Side-chain choices for a nanobody against a Maribacter DUF2007 protein

A site built from helices, strands and loops poses a mixed chemical problem: a binder must cover nonpolar surface while compensating any polar groups it takes away from water. Here that site belongs to a DUF2007 domain-containing protein from Maribacter, and the binder is a 125-residue nanobody (VHH). Nothing below is measured; all structures and binding effects are computed predictions.

Target sequence: MDSTYKKVFGGNSIVARRIELLLKDNSIEPILKDESESARLAGFGTPLPDLIQIFVHKDEEIKALALINQLHKK

Starting nanobody: DVQLVESGGGSVQAGGSLRLSCAASGKNLFINMMGWFRQAPGKEREGVAAGNFLDGSTYYADSVKGRFTVSLDNAENTVYLQMNSLKPEDTALYYCAATRVYYPDLLNPDNYDYWGQGTQVTVSS

Modelled complex:
Amino acid sequence: MDSTYKKVFGGNSIVARRIELLLKDNSIEPILKDESESARLAGFGTPLPDLIQIFVHKDEEIKALALINQLHKK
Amino acid sequence: DVQLVESGGGSVQAGGSLRLSCAASGKNLFINMMGWFRQAPGKEREGVAAGNFLDGSTYYADSVKGRFTVSLDNAENTVYLQMNSLKPEDTALYYCAATRVYYPDLLNPDNYDYWGQGTQVTVSS
Repeated sequence: MDSTYKKVFGGNSIVARRIELLLKDNSIEPILKDESESARLAGFGTPLPDLIQIFVHKDEEIKALALINQLHKK
Repeated sequence: DVQLVESGGGSVQAGGSLRLSCAASGKNLFINMMGWFRQAPGKEREGVAAGNFLDGSTYYADSVKGRFTVSLDNAENTVYLQMNSLKPEDTALYYCAATRVYYPDLLNPDNYDYWGQGTQVTVSS
């Protein structure tokens, strides 16, 4: 179900990979969606920036957001 | 959920300065991006300046570059907007916005989940 999964991140593939590894290290299995290809297929004339979206099960959303929040600079 | 409270609006003469602030409060904040948007009567809401808490990066609308500075306070979940060299065309209702999800398009209002009620900025000639 689409409402079963919640978006917790959207950004470039380098940062997305870092977040994927962080979540997996904490026993959260994320779903990654490559929006760059989807936007191109939807007919955008100019390529969009590298954009990866990360989803987790709704029961894991708060834990995932907390883990991602720990990555803040400064 | 998440509440945003803007402050610092007011009236100034052209060439003047104002500083806006916006603090997020609530449960499970985990804010990743905060930014400022504005809407003048009869116009669409437009992005002004925003920042990303993950890497500290900031982005500005071309119309305010060099005059406005956005800054982030990670510890207080607070965003500031220093507005210098104000012009009458900067007159608008200024909104604070926040989201728990990072997106690369920081000035797209559709990427923000939480919004303040707005603070009026009026610049007279």

Numbering is sequential along each chain and follows no antibody scheme. Each round makes one replacement in the working design, the best nanobody so far.

Round 1. Q: Consider M33Q, in the binder's CDR1 loop. Does it raise, lower or preserve predicted binding? A: It roughly preserves it. Neither the starting design nor the variant can be placed reliably on the target, so contacts cannot explain the response to trading nonpolar methionine for polar glutamine. The working design keeps M33.

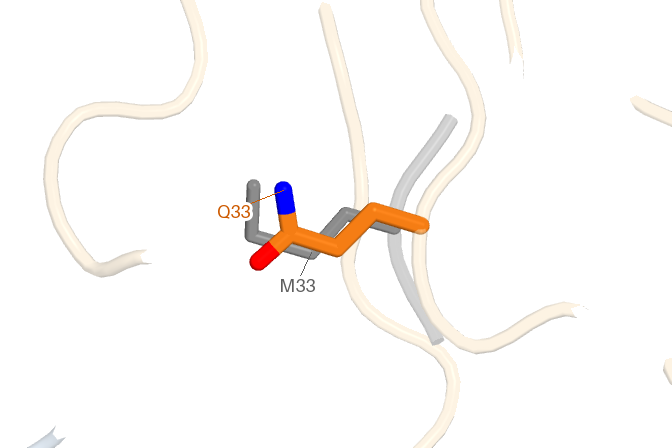
M33Q is shown with the old side chain gray and the new one orange; target residues, blue in close-ups, are too distant to be drawn here. Dashes in these pictures mark polar contacts in a single prediction; the discussion ignores those that don't recur across predictions.

Round 2. Q: What is the binding consequence of Y103D in CDR3? A: Predicted binding is enhanced. With tyrosine there is no dependable model of the complex, whereas with aspartate the nanobody takes up a defined position and D103 forms a salt bridge with target K7. Pairing a negative carboxylate with the positive lysine plausibly helps anchor the loop. Y103D is carried forward.

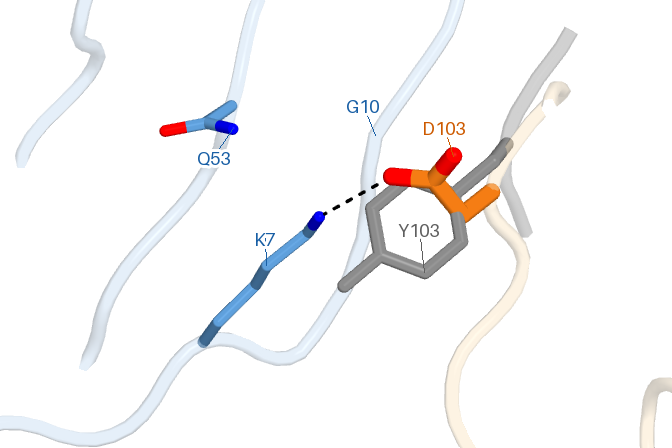
Y103D is shown with target K7, G10 and Q53.

Round 3. Q: Is the interaction with the target likely to be reinforced by F30V in CDR1? A: No, it is predicted to be severely undermined. F30 rests against A66 and N69 on a target helix, but the valine variant has no convincing placement. Valine is short and branches at its beta carbon, next to the backbone, so it may fail to reach the helix. F30 stays.

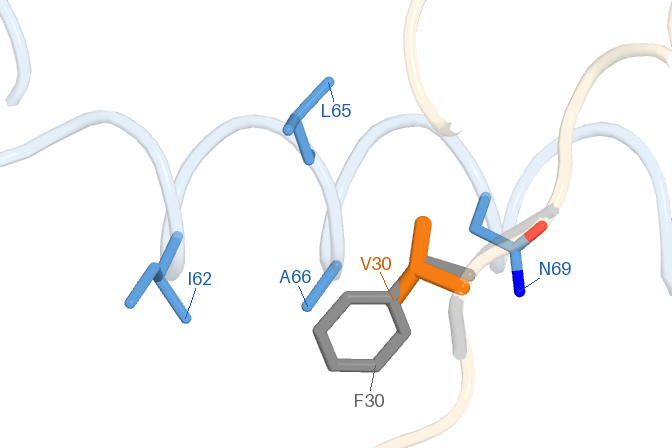
F30V is shown with target I62, L65, A66 and N69.

Round 4. Q: Is P104Y in CDR3 a gain-of-affinity replacement? A: No, it reduces predicted affinity. P104 lies against L51 in a target loop, and with tyrosine the binding arrangement becomes uncertain. Proline is compact and restricts the backbone, so losing it may loosen CDR3 right beside the salt bridge. The proline is retained.

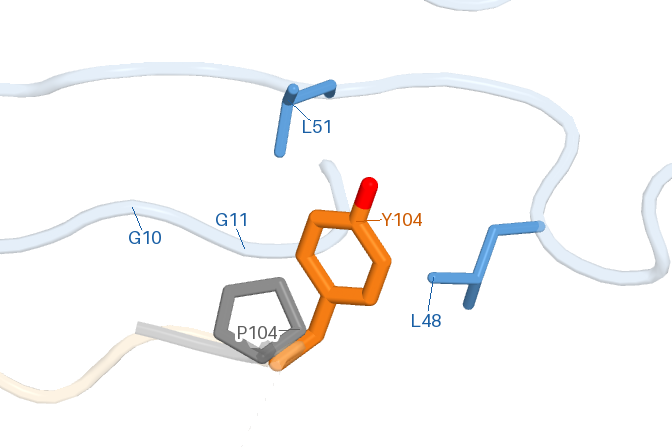
P104Y is shown with target G10, G11, L48 and L51.

Round 5. Q: Is there any binding penalty from V101I in CDR3? A: Yes, a penalty is predicted. V101 sits against K7 and V8 on a target strand, while the isoleucine variant cannot be positioned with confidence. Both side chains are nonpolar and beta-branched, which suggests that the extra carbon is hard to accommodate. The working design keeps valine.

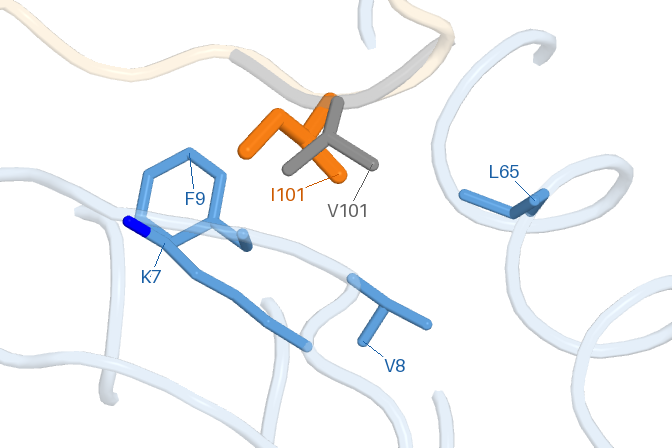
V101I is shown with target K7, V8, F9 and L65.

Round 6. Q: Consider L54T in CDR2. Does it raise, lower or preserve predicted binding? A: It lowers it. L54 contacts target H72, and no reliable complex emerges with threonine. The new side chain is shorter and carries a hydroxyl, so it probably offers the histidine ring less nonpolar surface. L54 stays.

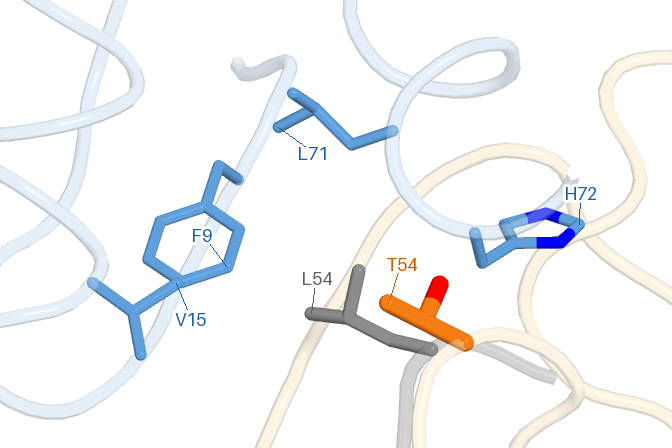
L54T is laid onto the earlier design's pose, beside target F9, V15, L71 and H72.

Round 7. Q: What is the binding consequence of L54A in CDR2? A: Predicted binding is reduced. Leucine's contact with target H72 again gives way to an uncertain placement. Alanine adds no polar group, so the likely problem it shares with threonine is lost size and reach. The working design is unchanged.

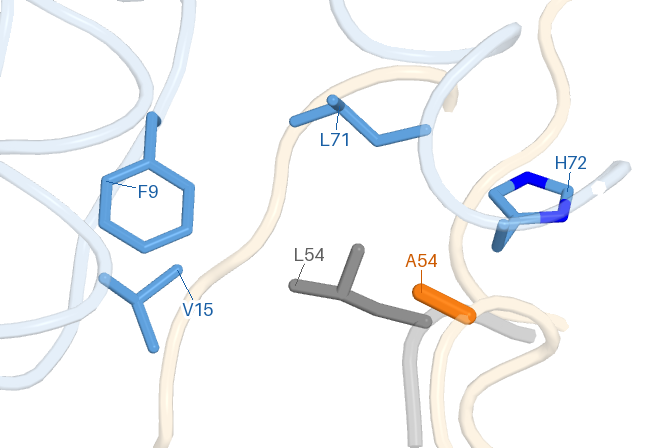
L54A is laid onto the earlier design's pose, beside target F9, V15, L71 and H72.

Round 8. Q: Is the interaction likely to be reinforced by F30L in CDR1? A: Yes, it is predicted to be reinforced. L30 keeps phenylalanine's contacts with target A66 and N69 and adds target L65, although a hydrogen bond from binder N74 to target H72 disappears. Leucine reaches farther than valine and is more adaptable than a flat ring, which may explain why it suits this helix better than either. F30L joins Y103D in the working design.

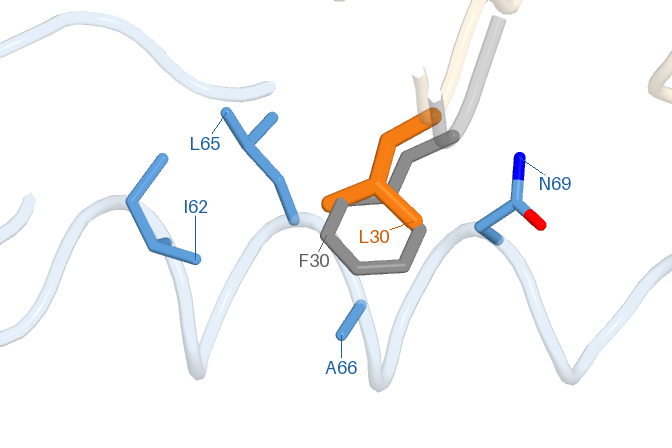
F30L is shown with target I62, L65, A66 and N69.

Round 9. Q: Is P104V in CDR3 a gain-of-affinity replacement? A: No, modelled affinity falls. In the current working design, P104 touches target G10, G11 and L51. V104 keeps the G11 contact and makes a backbone-to-backbone hydrogen bond with G10, but loses L51. The new bond apparently cannot make up for proline's fit or rigidity, which tyrosine also lacks. P104 stays.

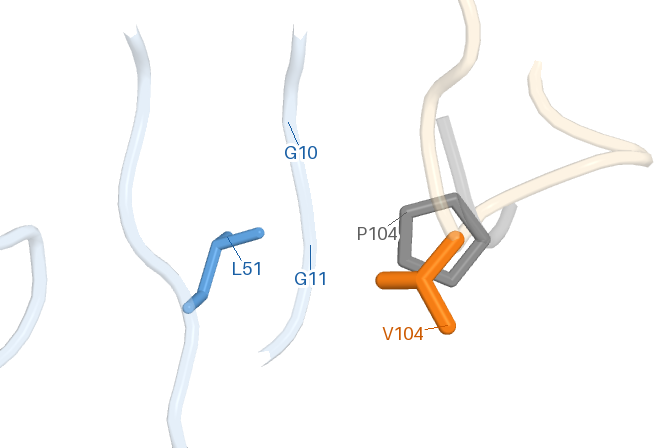
P104V is shown with target G10, G11 and L51.

Round 10. Q: Is there any binding penalty from L54Q in CDR2? A: Yes, there is a computed penalty. Like leucine, glutamine lies against target H72, and it adds a hydrogen bond to target N69. Elsewhere, binder V101 gains contact with target F9, while binder P104 loses target G11. An amide must shed water to join an interface, and the new bond may not repay that cost. Leucine is retained.

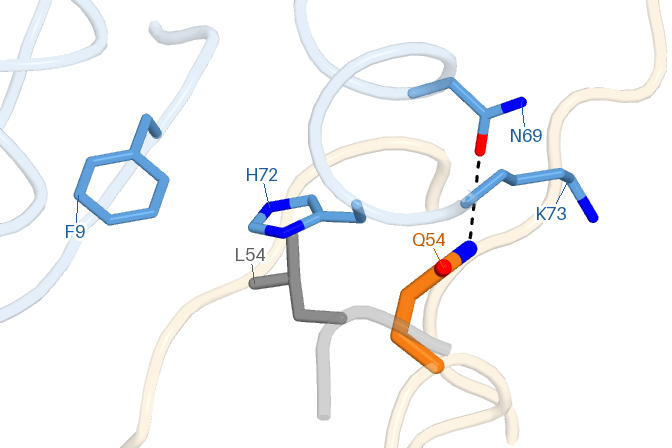
L54Q is shown with target F9, N69, H72 and K73.

Round 11. Q: Consider V101L in CDR3. Does it raise, lower or preserve predicted binding? A: It lowers it sharply. Valine fits against target K7 and V8, but leucine leaves the nanobody without a credible position. Together with the isoleucine result, this suggests that space along the strand is limited, and losing the beta branch may worsen the fit further. V101 stays.

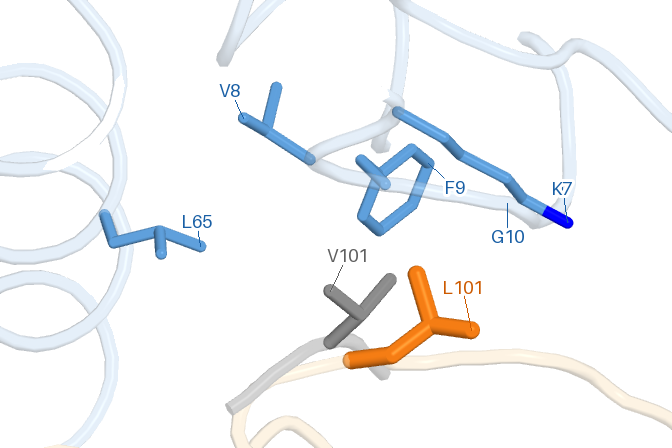
V101L is shown with target K7, V8, F9, G10 and L65.

Round 12. Q: What is the binding consequence of N52M in CDR2? A: Weaker binding is expected. Neither asparagine nor methionine touches the target consistently, so the contacts do not explain the result. An indirect effect on loop shape is possible. The working design keeps N52.

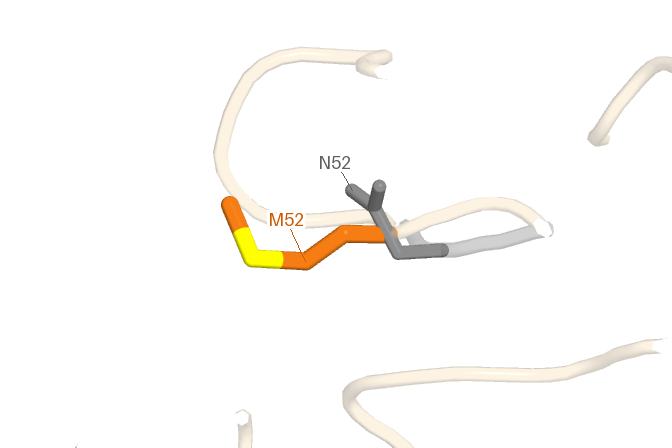
N52M is shown with no target residue near enough to be drawn.

Round 13. Q: Is the interaction likely to be reinforced by L54I in CDR2? A: No, it is predicted to be undermined. Isoleucine preserves the contact with target H72, and binder V101 gains one with target F9, so the contacts offer no clear cause. Because leucine and isoleucine are isomers, shape is the likely issue: a branch next to the backbone may fit poorly here. L54 stays.

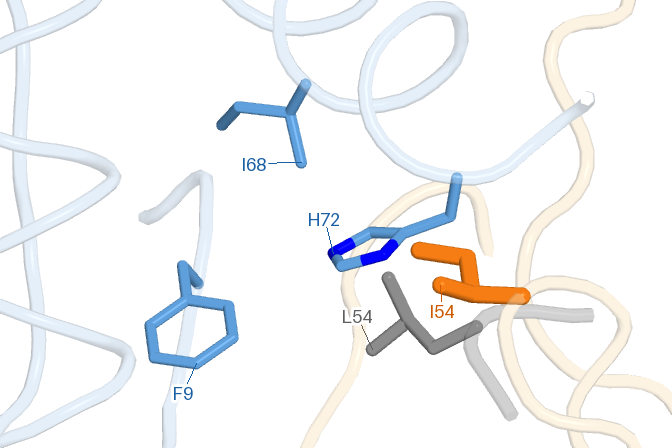
L54I is shown with target F9, I68 and H72.

Round 14. Q: Is D103Y in CDR3 a gain-of-affinity replacement? A: No, it greatly reduces predicted affinity. Restoring the original tyrosine removes the salt bridge with target K7, and the complex becomes ill-defined even with L30 present. This reversal supports the inference that the charge pair helps set the nanobody's position. D103 is retained.

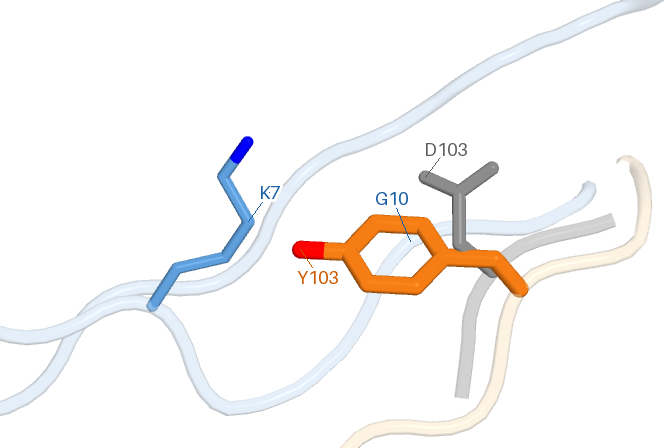
D103Y is shown with target K7 and G10.

Round 15. Q: Is there any binding penalty from L54V in CDR2? A: Yes, a penalty is predicted. Valine still meets target H72 and binder V101 gains target F9, but binder L30 loses target N69. A short, beta-branched side chain may shift how the nanobody sits, with effects that extend to CDR1. The working design is unchanged.

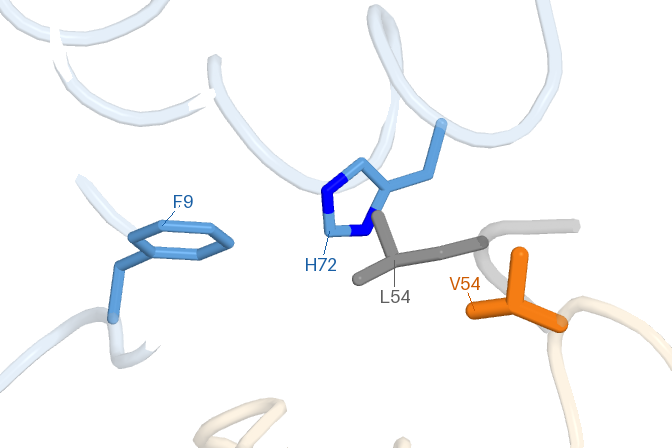
L54V is shown with target F9 and H72.

Round 16. Q: Consider L54F in CDR2. Does it raise, lower or preserve predicted binding? A: It raises it greatly. Where leucine touches target H72, phenylalanine settles among target F9, V15, I19 and L71, a hydrophobic cluster formed by strand and helices. Binder F53 also gains a backbone-to-backbone hydrogen bond with target K73. The large ring probably buries surface that the smaller or more polar side chains cannot cover. L54F is carried forward.

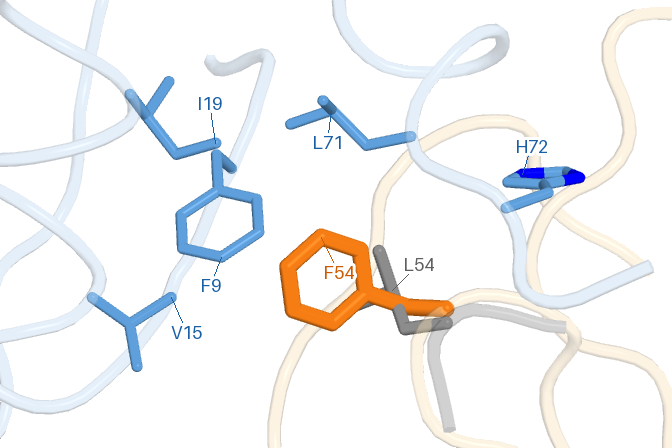
L54F is shown with target F9, V15, I19, L71 and H72.

The best design overall combines F30L, L54F and Y103D. It is predicted to bind far better than the starting nanobody, with moderate confidence in the modelled interface.

Final nanobody: DVQLVESGGGSVQAGGSLRLSCAASGKNLLINMMGWFRQAPGKEREGVAAGNFFDGSTYYADSVKGRFTVSLDNAENTVYLQMNSLKPEDTALYYCAATRVYDPDLLNPDNYDYWGQGTQVTVSS

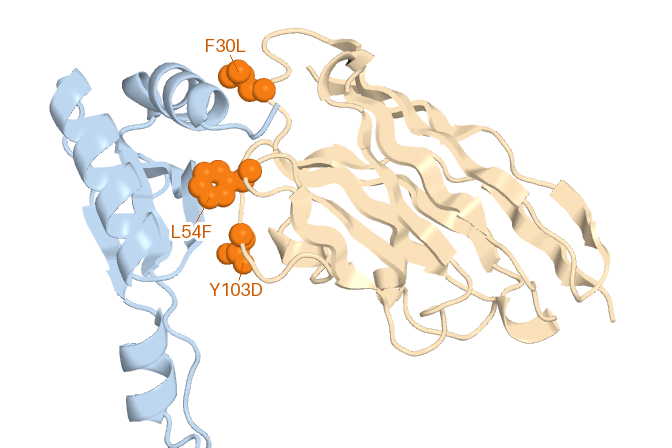
The whole final complex is shown with the target pale blue, the binder pale orange and the side chains that differ from the start as orange spheres.

The predictions favor a binder that engages this target with all three CDRs. In CDR3, they favor a negative charge at 103 facing target K7, a compact valine at 101 against target K7 and V8, and proline at 104 against target G10, G11 and L51. In CDR2, they favor a large aromatic side chain at 54 for the cluster of target F9, V15, I19 and L71. In CDR1, leucine at 30 best suits target L65, A66 and N69.

Other binder residues support the modelled interface, though their preferences are untested. N32 and F53 lie against target H72, R100 against target L65, and Y102 against target F9, while the backbones of F53 and Y102 form hydrogen bonds with target K73 and G10, respectively.

The predictions disfavor shortening 30 to valine, enlarging 101, restoring tyrosine at 103, exchanging proline 104 for tyrosine or valine, and placing methionine at 52. At 54 they disfavor small, polar or beta-branched side chains, even one that adds a hydrogen bond.